Nanobody variants against a YhcH/YjgK/YiaL family protein

The target is a YhcH/YjgK/YiaL family protein with this sequence: MIFTNLKDELQNKSLSKKIYECIKFTGENDLKKYEPGKYEVPGTEIKMNIDNYNTKSEDKGMWESHLKYLDVQIMLEGQEYIAVNNIHNLEEEERHVENDFLKHKGPELFRVLLKAGDVLVFYPEDVHMPGLQVEKSENVKKVVFKIDVNLL

The starting binder is a nanobody of 122 residues: AVQLQASGGGFVQPGGSLRLSCAASGFTFGSSTMNWFRQAPGKEREFVSEIEDDGADTYYADSVKGRFTISRDNSKNTVYLQMNSLRAEDTATYYCAKQEYEFGIPTGNFYWGQGTQVTVSS

Co-folded model of the target and the binder:
Amino acid sequence: MIFTNLKDELQNKSLSKKIYECIKFTGENDLKKYEPGKYEVPGTEIKMNIDNYNTKSEDKGMWESHLKYLDVQIMLEGQEYIAVNNIHNLEEEERHVENDFLKHKGPELFRVLLKAGDVLVFYPEDVHMPGLQVEKSENVKKVVFKIDVNLL
Amino acid sequence: AVQLQASGGGFVQPGGSLRLSCAASGFTFGSSTMNWFRQAPGKEREFVSEIEDDGADTYYADSVKGRFTISRDNSKNTVYLQMNSLRAEDTATYYCAKQEYEFGIPTGNFYWGQGTQVTVSS
């Protein structure tokens, strides 16, 4: 797992090229003006989703991980907690290989406050529960880049 | 094919009320989260309200909280937005929307209905 910010130039330049391209694309484009939906980053194999949803109480949270793609998640507007644990500490409940989705259960190890401009990178071993409210439910706009792990 | 038809827009004076309706077809409505968004001229489309599949949980943008009420009737495949105490800044095209799911998880895609115009002016 990598936690950084759009403004952390030294750390961002040390990242893998594909991860840095996601950060660079977000800095060069006003993604807050994109409608929610699925997109491709032009001239790359990188997919991205523009998500627009409301944060919820922890009892509505779901532990998820991915097999094929890593996430580069960048908050555009609003804030959320994302709970995190390593895949070896959680019990797998469901496996949907065709959808690149695993569902898990178990305890939280820690959580991250993701605010506008913050960047989180989740590898396949990084099980995450996104969309948790900070103090109250609020609307968030977030970009999630999907990078095939074989392209790193 | 997902179809969403919003209606009930119109002209209203400040302090007035309107009730928007969105008729849905082409998907399992009773297991879908439904949304209202709006777009004023020259602005991006913004979140207004959300209602979960059973109607138990509702969410509102801060700008409309306490004035707007989202509801649904799963027997009629319809979502509603009751808009009270309307203000000039509520002038926008209002869109109903459905979030796309795969295996019960949101994919990041929305399906958008046709908009209905709401104009609040004296």
């Amino acid at each position: 797992m990598i936690f950084t910010n759009l403004k952390d130039e030294l750390q961002n330049k040390s990242l893998s090229k594909k991860i840095y391209e996601c950060i660079k694309f977000t800095g060069e484009n006003d993604l807050k003006k994109y409608e929610p939906g699925k997109y491709e980053v032009p001239g790359t194999e990188i997919k991205m989703n523009i998500d627009n949803y409301n944060t919820k109480s922890e009892d509505k949270g779901m532990w998820e991980s991915h097999l094929k793609y890593l996430d580069v998640q960048i908050m555009l507007e609003g804030q959320e907690y994302i709970a995190v644990n390593n895949i070896h500490n959680l019990e797998e409940e469901e496996r949907h290989v065709e959808n690149d989705f695993l569902k898990h259960k178990g305890p939280e190890l820690f959580r991250v406050l993701l605010k506008a401009g913050d960047v989180l990178v989740f590898y396949p071993e990084d099980v995450h529960m996104p969309g948790l409210q900070v103090e109250k439910s609020e609307n968030v706009k977030k970009v999630v880049f999907k990078i095939d792990v074989n392209l790193l | 094919a997902v179809q969403l038809q919003a209606s009930g827009g119109g002209f209203v004076q400040p302090g007035g009320s309107l009730r928007l309706s969105c008729a849905a077809s082409g998907f399992t409505f009773g297991s879908s989260t439904m949304n209202w968004f709006r777009q004023a001229p020259g602005k991006e489309r913004e979140f207004v309200s959300e209602i979960e599949d059973d109607g138990a949980d509702t969410y509102y943008a801060d700008s409309v909280k306490g004035r707007f009420t989202i509801s649904r009737d799963n027997s009629k495949n319809t979502v509603y937005l009751q808009m009270n105490s309307l203000r000039a800044e509520d002038t926008a095209t209002y869109y109903c929307a459905k979030q796309e799911y795969e295996f019960g998880i949101p994919t990041g895609n929305f399906y958008w209905g046709q908009g209905t115009q709401v104009t609040v002016s004296s």

All structures and binding effects described here are computed predictions, not measurements. Residues are numbered sequentially along each chain, without an antibody numbering scheme.

The site centres on a target strand that includes Asn52 and Asn54. The binder's framework residues Phe37 and Phe47 rest on these asparagines, and its Arg45 pairs with target Glu35. In CDR2, Tyr59 lies against target Asn54 and Ser137, while Glu50, Glu52 and Asp57 face the positive patch of target Lys56 and Lys60. CDR3 reaches both the target's Pro36 and Gly37 and the surface around its His96, Asn99 and Phe101. Each variant is made from the best design so far, called the parent, and compared with it.

Does the S32A variant gain or lose affinity compared with the starting design? It gains predicted affinity and becomes the parent. Neither serine nor alanine at this CDR1 position keeps steady contact with the target. Elsewhere, binder Ile105 picks up target Glu64, and binder Asp62 loses its salt bridge to target Lys136. These shifts do not clearly explain the gain.

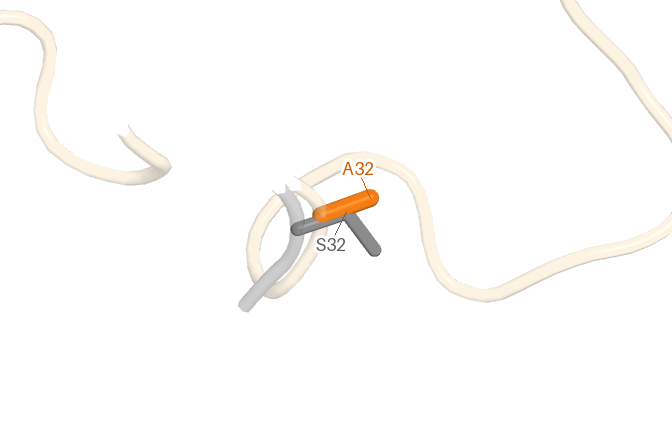
S32A, with no target residue near enough to draw; close-ups show the old side chain in gray, the new one in orange and target residues in blue. Throughout, dashed lines are the polar contacts of just the one model drawn; the text counts only contacts that most of the models share.

Can the Q99L/F103S variant out-bind the parent? No, it is predicted to fall far short. In the parent's CDR3, Gln99 hydrogen-bonds to the backbone of target Asn52, and Phe103 lies against target His96, Asn99 and Phe101. The variant cannot be placed reliably on the target. Leucine has no polar group for that bond and serine has little surface to pack with, so either mutation could be responsible.

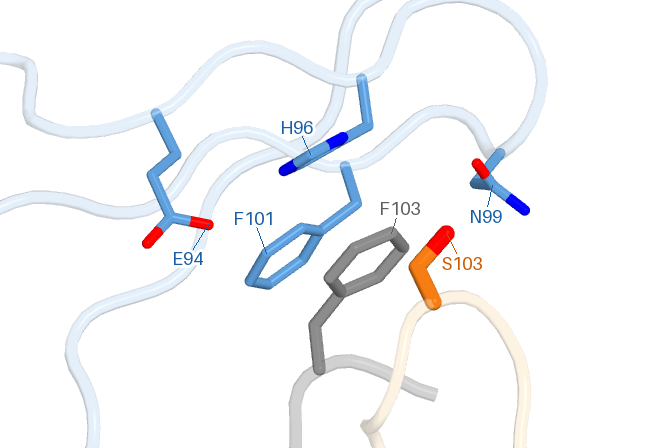
F103S beside target Glu94, His96, Asn99 and Phe101.

True or false: do E50H/Q99L and the parent bind about equally? False; the variant is predicted to bind far worse. In the parent, Glu50 in CDR2 hydrogen-bonds to target Asn54 and Gln99 to the backbone of target Asn52. No dependable bound structure emerges for the variant. Disturbing both links to the central strand is a plausible cause, though their shares cannot be separated.

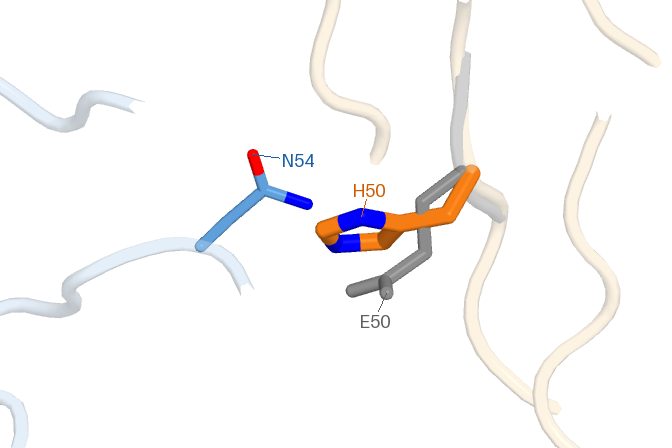
E50H beside target Asn54.

Would F103E count as an affinity-maturing mutation? No, it sharply erodes predicted affinity, and the binding mode becomes uncertain. This time the CDR3 phenylalanine changes alone. Its ring covered target His96, Asn99 and Phe101, and a charged carboxylate is probably a poor substitute there, especially with target Glu94 and Asp100 nearby.

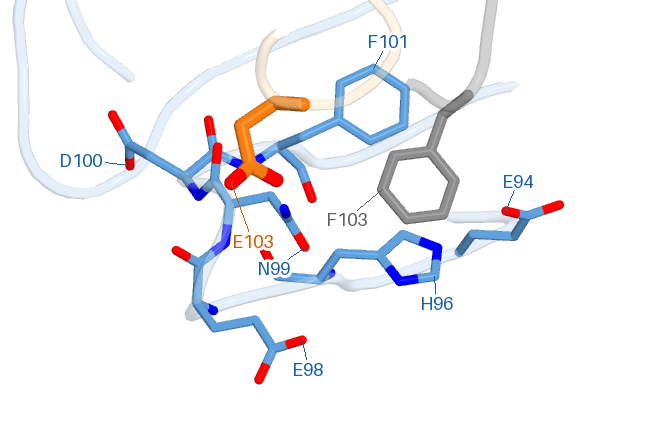
F103E among target Glu94, His96, Asn99, Asp100 and Phe101.

Is it true that Q99Y/G108T would leave binding unaffected? No, predicted binding drops steeply, leaving no trustworthy model of the complex. The parent's Gln99 bonds to the backbone of target Asn52, while Gly108, also in CDR3, makes a backbone-to-backbone hydrogen bond with target Lys38. A bulky tyrosine or a branched threonine might obstruct such close approaches, but neither is tested alone.

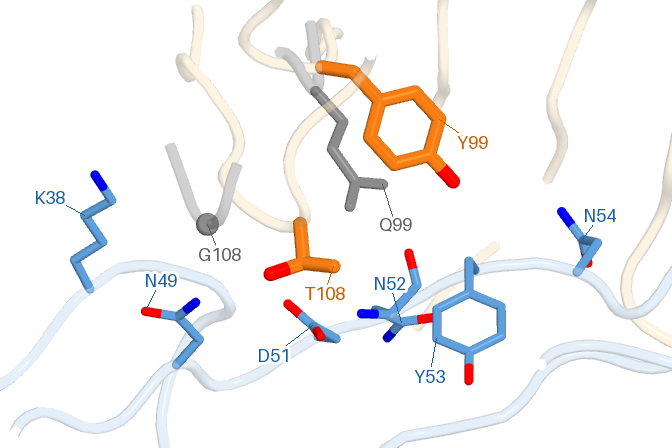
Q99Y and G108T near target Lys38, Asp51, Asn52 and Asn54.

Would Y59V strengthen the binder's grip? No, the modelled grip is much weaker. Tyr59 in CDR2 lies across target Asn54 and Ser137, whereas the valine variant has no convincing placement. A short, branched side chain probably cannot span the surface that the ring covers.

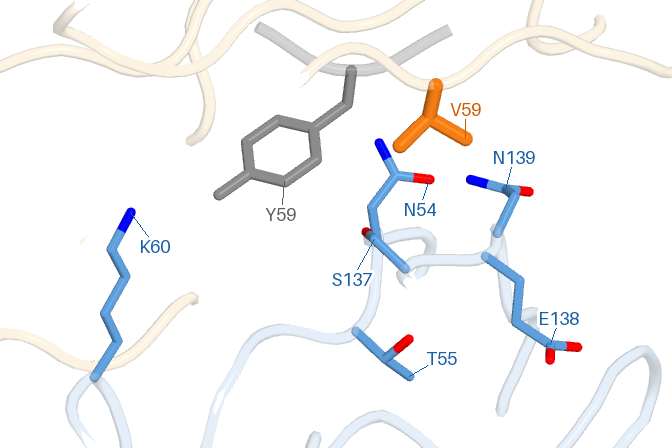
Y59V near target Asn54, Lys60, Ser137 and Asn139.

Does Q99K/N109Q gain or lose affinity relative to the parent? It loses predicted affinity. At binder position 99, the hydrogen bond to the backbone of target Asn52 gives way to a positive charge close to target Lys56. Further along CDR3, Asn109 rested against target Lys38, but Gln109 only grazes that residue and Gly37. Charge repulsion and looser packing may both contribute.

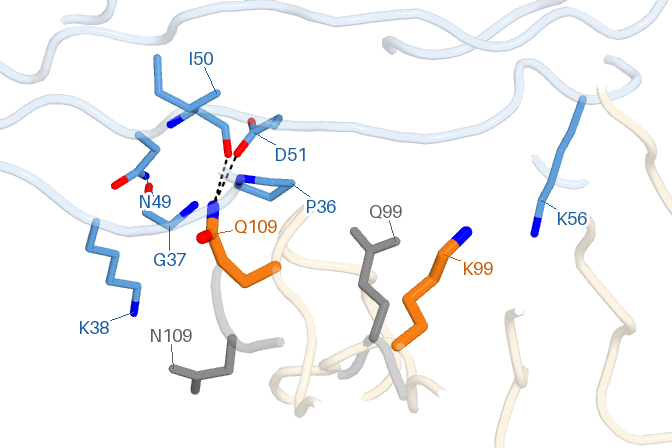
Q99K and N109Q with target Gly37, Lys38, Asp51 and Lys56.

Can F103Q out-bind the parent? No, it falls far short in the prediction, with no well-defined bound arrangement. Glutamine resembles glutamate without the charge, so charge alone is unlikely to explain the F103E result. The simpler inference is that target His96, Asn99 and Phe101 favor the broad, nonpolar face of the binder's phenylalanine.

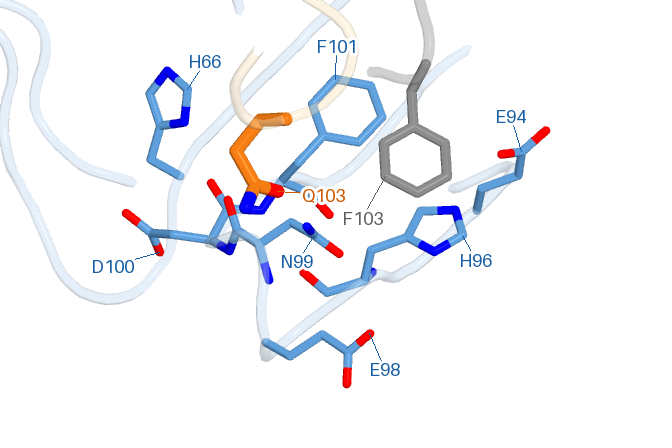
F103Q among target His66, His96, Asn99 and Phe101.

Is it true or false that Y59T binds about as well as the parent? False; its computed binding is far worse, and its position on the target is unresolved. Threonine offers a hydroxyl, as tyrosine does, but has the shape of valine. That suggests the contact with target Asn54 and Ser137 depends on the ring's reach and flat surface.

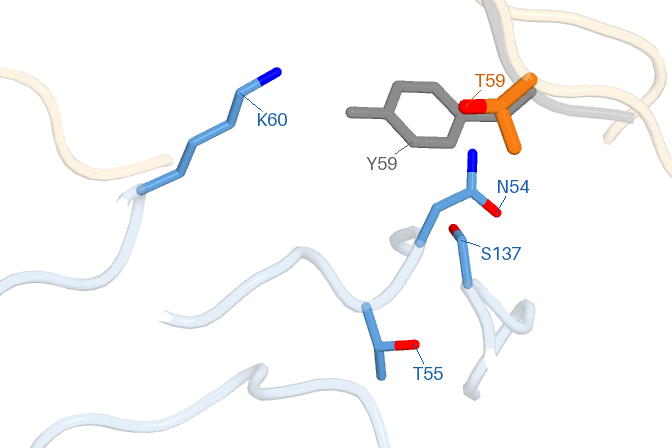
Y59T near target Asn54, Thr55, Lys60 and Ser137.

Would N109W be an affinity-maturing mutation? Yes, it raises predicted affinity and is carried forward. Binder Asn109 leaned on target Lys38, while tryptophan spreads over target Pro36, Gly37, Lys38 and Asn49. The rest of CDR3 adjusts: Glu102 gains a salt bridge to target Lys38, and Gly108 a backbone hydrogen bond with target Asn52. Those additions appear to outweigh the contacts that binder Phe103 and Ile105 lose with target His96 and Glu64, respectively.

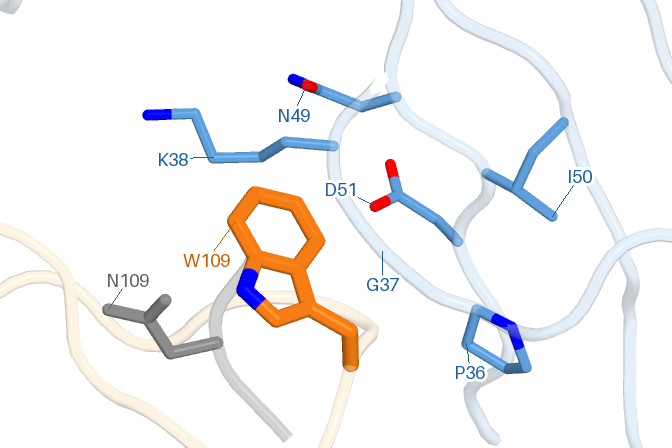
N109W beside target Pro36, Gly37, Lys38 and Asn49.

Would Y101E/E102L leave binding unaffected? No, predicted binding rises, and this variant becomes the parent. CDR3 position 101 has no lasting target contact before or after. Position 102 trades its salt bridge with target Lys38 for leucine packing against target Phe101, a natural nonpolar partner.

Nearby, binder Phe103 regains target His96 and binder Phe110 reaches target Asn52. Binder Trp109 leaves target Pro36 but hydrogen-bonds to target Asp51. The leucine is a tempting explanation, although the gain can only be assigned to the pair.

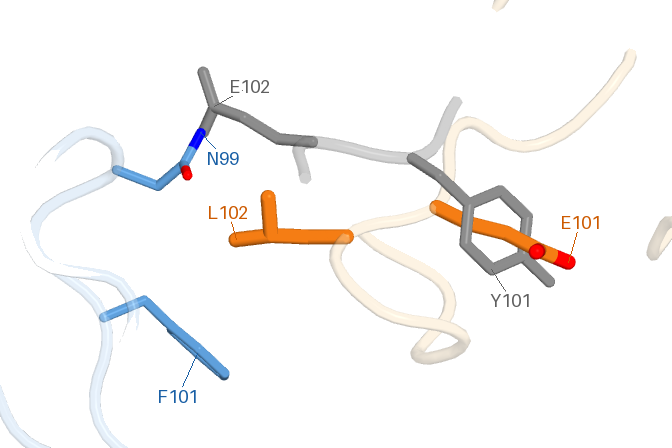
Y101E and E102L with target Asn99 and Phe101.

Would F110H tighten the grip on the target? No, it is predicted to weaken it. Phe110 in CDR3 sits against target Pro36 and Asn52, and histidine exchanges that packing for a hydrogen bond to the Asn52 backbone. Proline pairs well with nonpolar aromatic rings, and the new bond apparently does not repay what is lost.

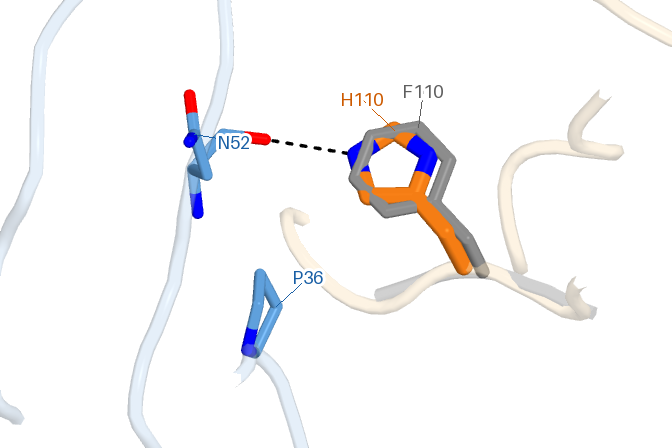
F110H beside target Pro36 and Asn52.

Does G108L/F110H gain or lose affinity against the parent? It loses a great deal of predicted affinity, and no reliable complex emerges. The parent's Gly108 bonds backbone to backbone with target Asn52, and its Phe110 covers target Pro36 and Asn52. Since F110H alone costs less, leucine probably adds harm, perhaps by crowding the strand or restricting a bend that glycine allows.

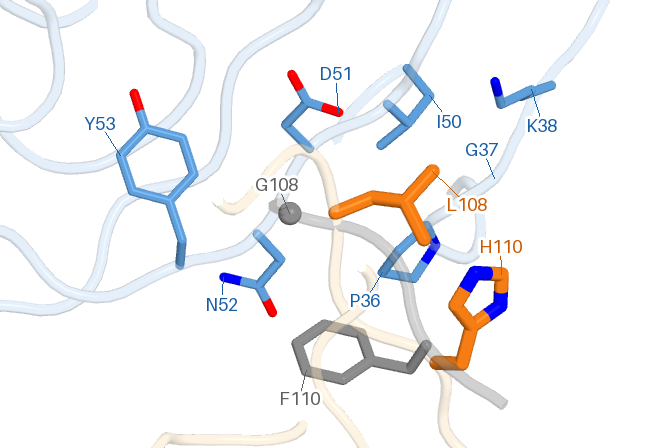
G108L and F110H near target Pro36, Gly37, Lys38 and Asn52.

Can G30P/W109N out-bind the parent? Yes, it is predicted to, and both mutations are kept. Binder Trp109 lay against target Gly37, Lys38 and Asn49. The returning asparagine keeps the Gly37 contact and the hydrogen bond to target Asp51, and adds bonds to the backbones of target Gly37 and Ile50.

Position 30 in CDR1 has no steady target contact as either residue, though proline may stiffen the loop. Tryptophan beat asparagine in an earlier parent, so either the altered CDR3 now suits asparagine, or the proline supplies the gain, or both help.

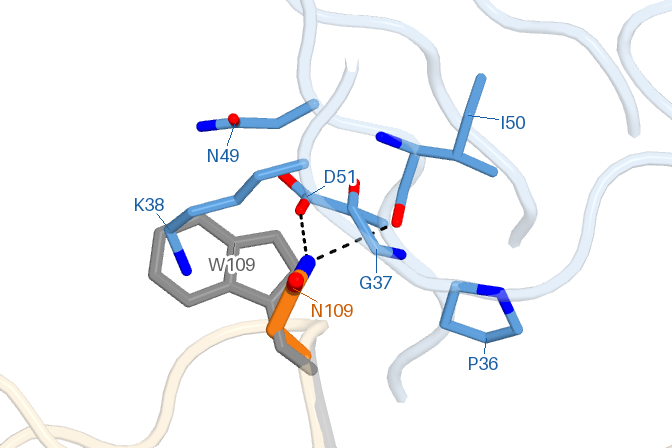
W109N beside target Gly37, Lys38, Ile50 and Asp51.

True or false: does E50D bind about as well as the parent? False; it is expected to bind far worse. Binder Glu50 both hydrogen-bonds to target Asn54 and forms a salt bridge with target Lys56, while the aspartate variant finds no dependable fit. The charge is the same but the side chain is one carbon shorter, which suggests that reach matters here.

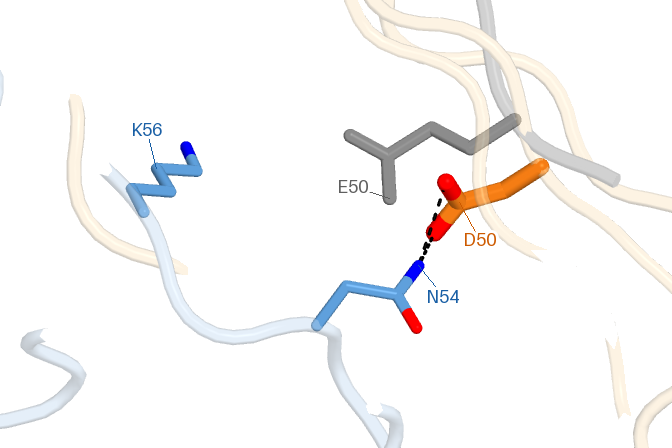
E50D beside target Asn54 and Lys56.

Would Y59L/G108S mature the binder's affinity? No, it erodes predicted affinity severely. Binder Leu59 still touches target Asn54 and Ser137, but exchanges Lys56 for Glu138. Binder Ser108 moves its backbone bond from target Asn52 to Gly37, rests on Gly37 and Asn49, and bonds to Asp51.

Meanwhile, binder Asn109 loses its hold on target Gly37, and binder Glu100 loses a salt bridge to target Lys38. Serine's new contacts seem to come at its neighbours' expense, though the missing tyrosine ring may matter as much.

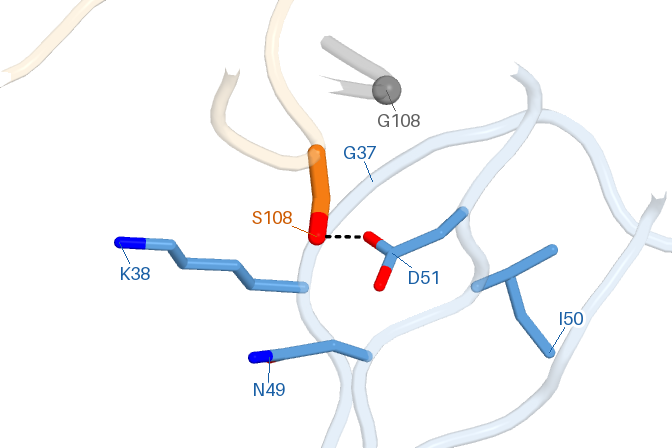
G108S near target Gly37, Lys38, Asn49 and Asp51.

Is it true that F103H/F110V would leave binding unchanged? No, modelled binding drops a long way. Binder His103 keeps target His96 but loses Asn99 and Phe101, and binder Val110 keeps target Pro36 but loses Asn52. Binder Gly108 shifts its backbone bond from target Asn52 to Lys38, while binder Tyr59 and Glu100 part from target Lys56 and Lys38, respectively. Shrinking both phenylalanines appears to unsettle the wider interface.

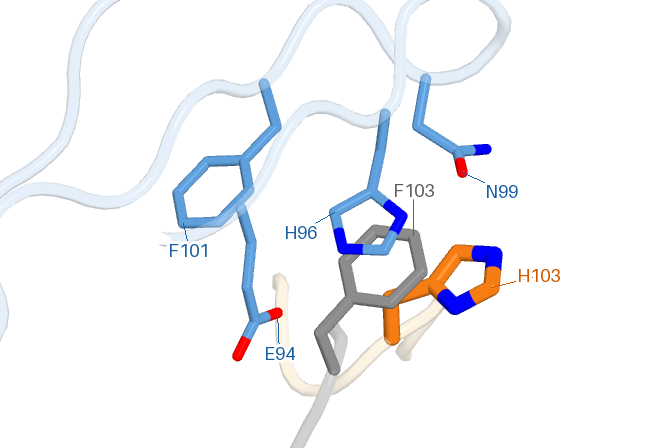
F103H beside target Glu94, His96, Asn99 and Phe101.

The best design overall is the one produced by G30P/W109N, and it is predicted to bind far better than the start. It carries G30P/S32A/Y101E/E102L, with position 109 back at its original asparagine.

Its sequence is: AVQLQASGGGFVQPGGSLRLSCAASGFTFPSATMNWFRQAPGKEREFVSEIEDDGADTYYADSVKGRFTISRDNSKNTVYLQMNSLRAEDTATYYCAKQEELFGIPTGNFYWGQGTQVTVSS

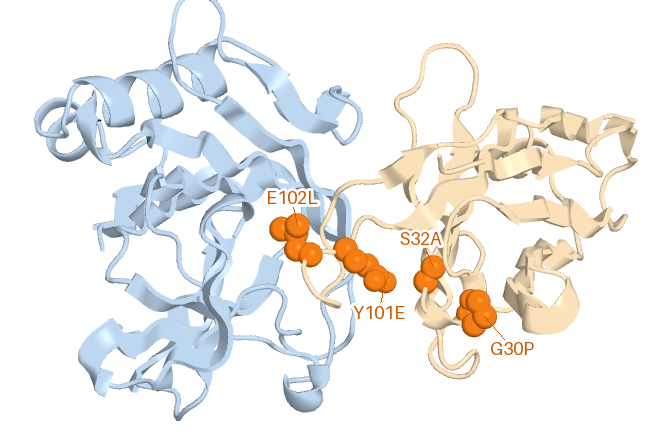
The final complex, with the target in pale blue, the binder in pale orange and the side chains that differ from the start as orange spheres.

Against this target, the predictions favor aromatic packing around closely fitted polar contacts. In CDR2, that means a full-length glutamate at 50 to reach target Asn54 and Lys56, and tyrosine at 59 to cover those residues and Ser137. The binder's Glu52 and Asp57 complement the target's Lys56 and Lys60 patch, and its Phe37, Arg45, Phe47, Ile105 and Trp112 add further contacts, though none of these is varied.

In CDR3, the predictions favor phenylalanine at 103 against target His96, Asn99 and Phe101, and at 110 against target Pro36 and Asn52. The best design also has glutamine at 99, glutamate at 100 for target Lys38, leucine at 102 for target Phe101, and glycine at 108 for the backbone bond to target Asn52, although none is tested in isolation. Position 109 can work through tryptophan's packing or asparagine's hydrogen bonds.

The changes to avoid are smaller or more polar replacements for the binder's rings at 59, 103 and 110, a shorter acid at 50 and, less certainly, a positive charge at 99 or any side chain at 108. A conserved charge or an extra hydrogen bond does not secure predicted affinity if reach or packing is lost along the way.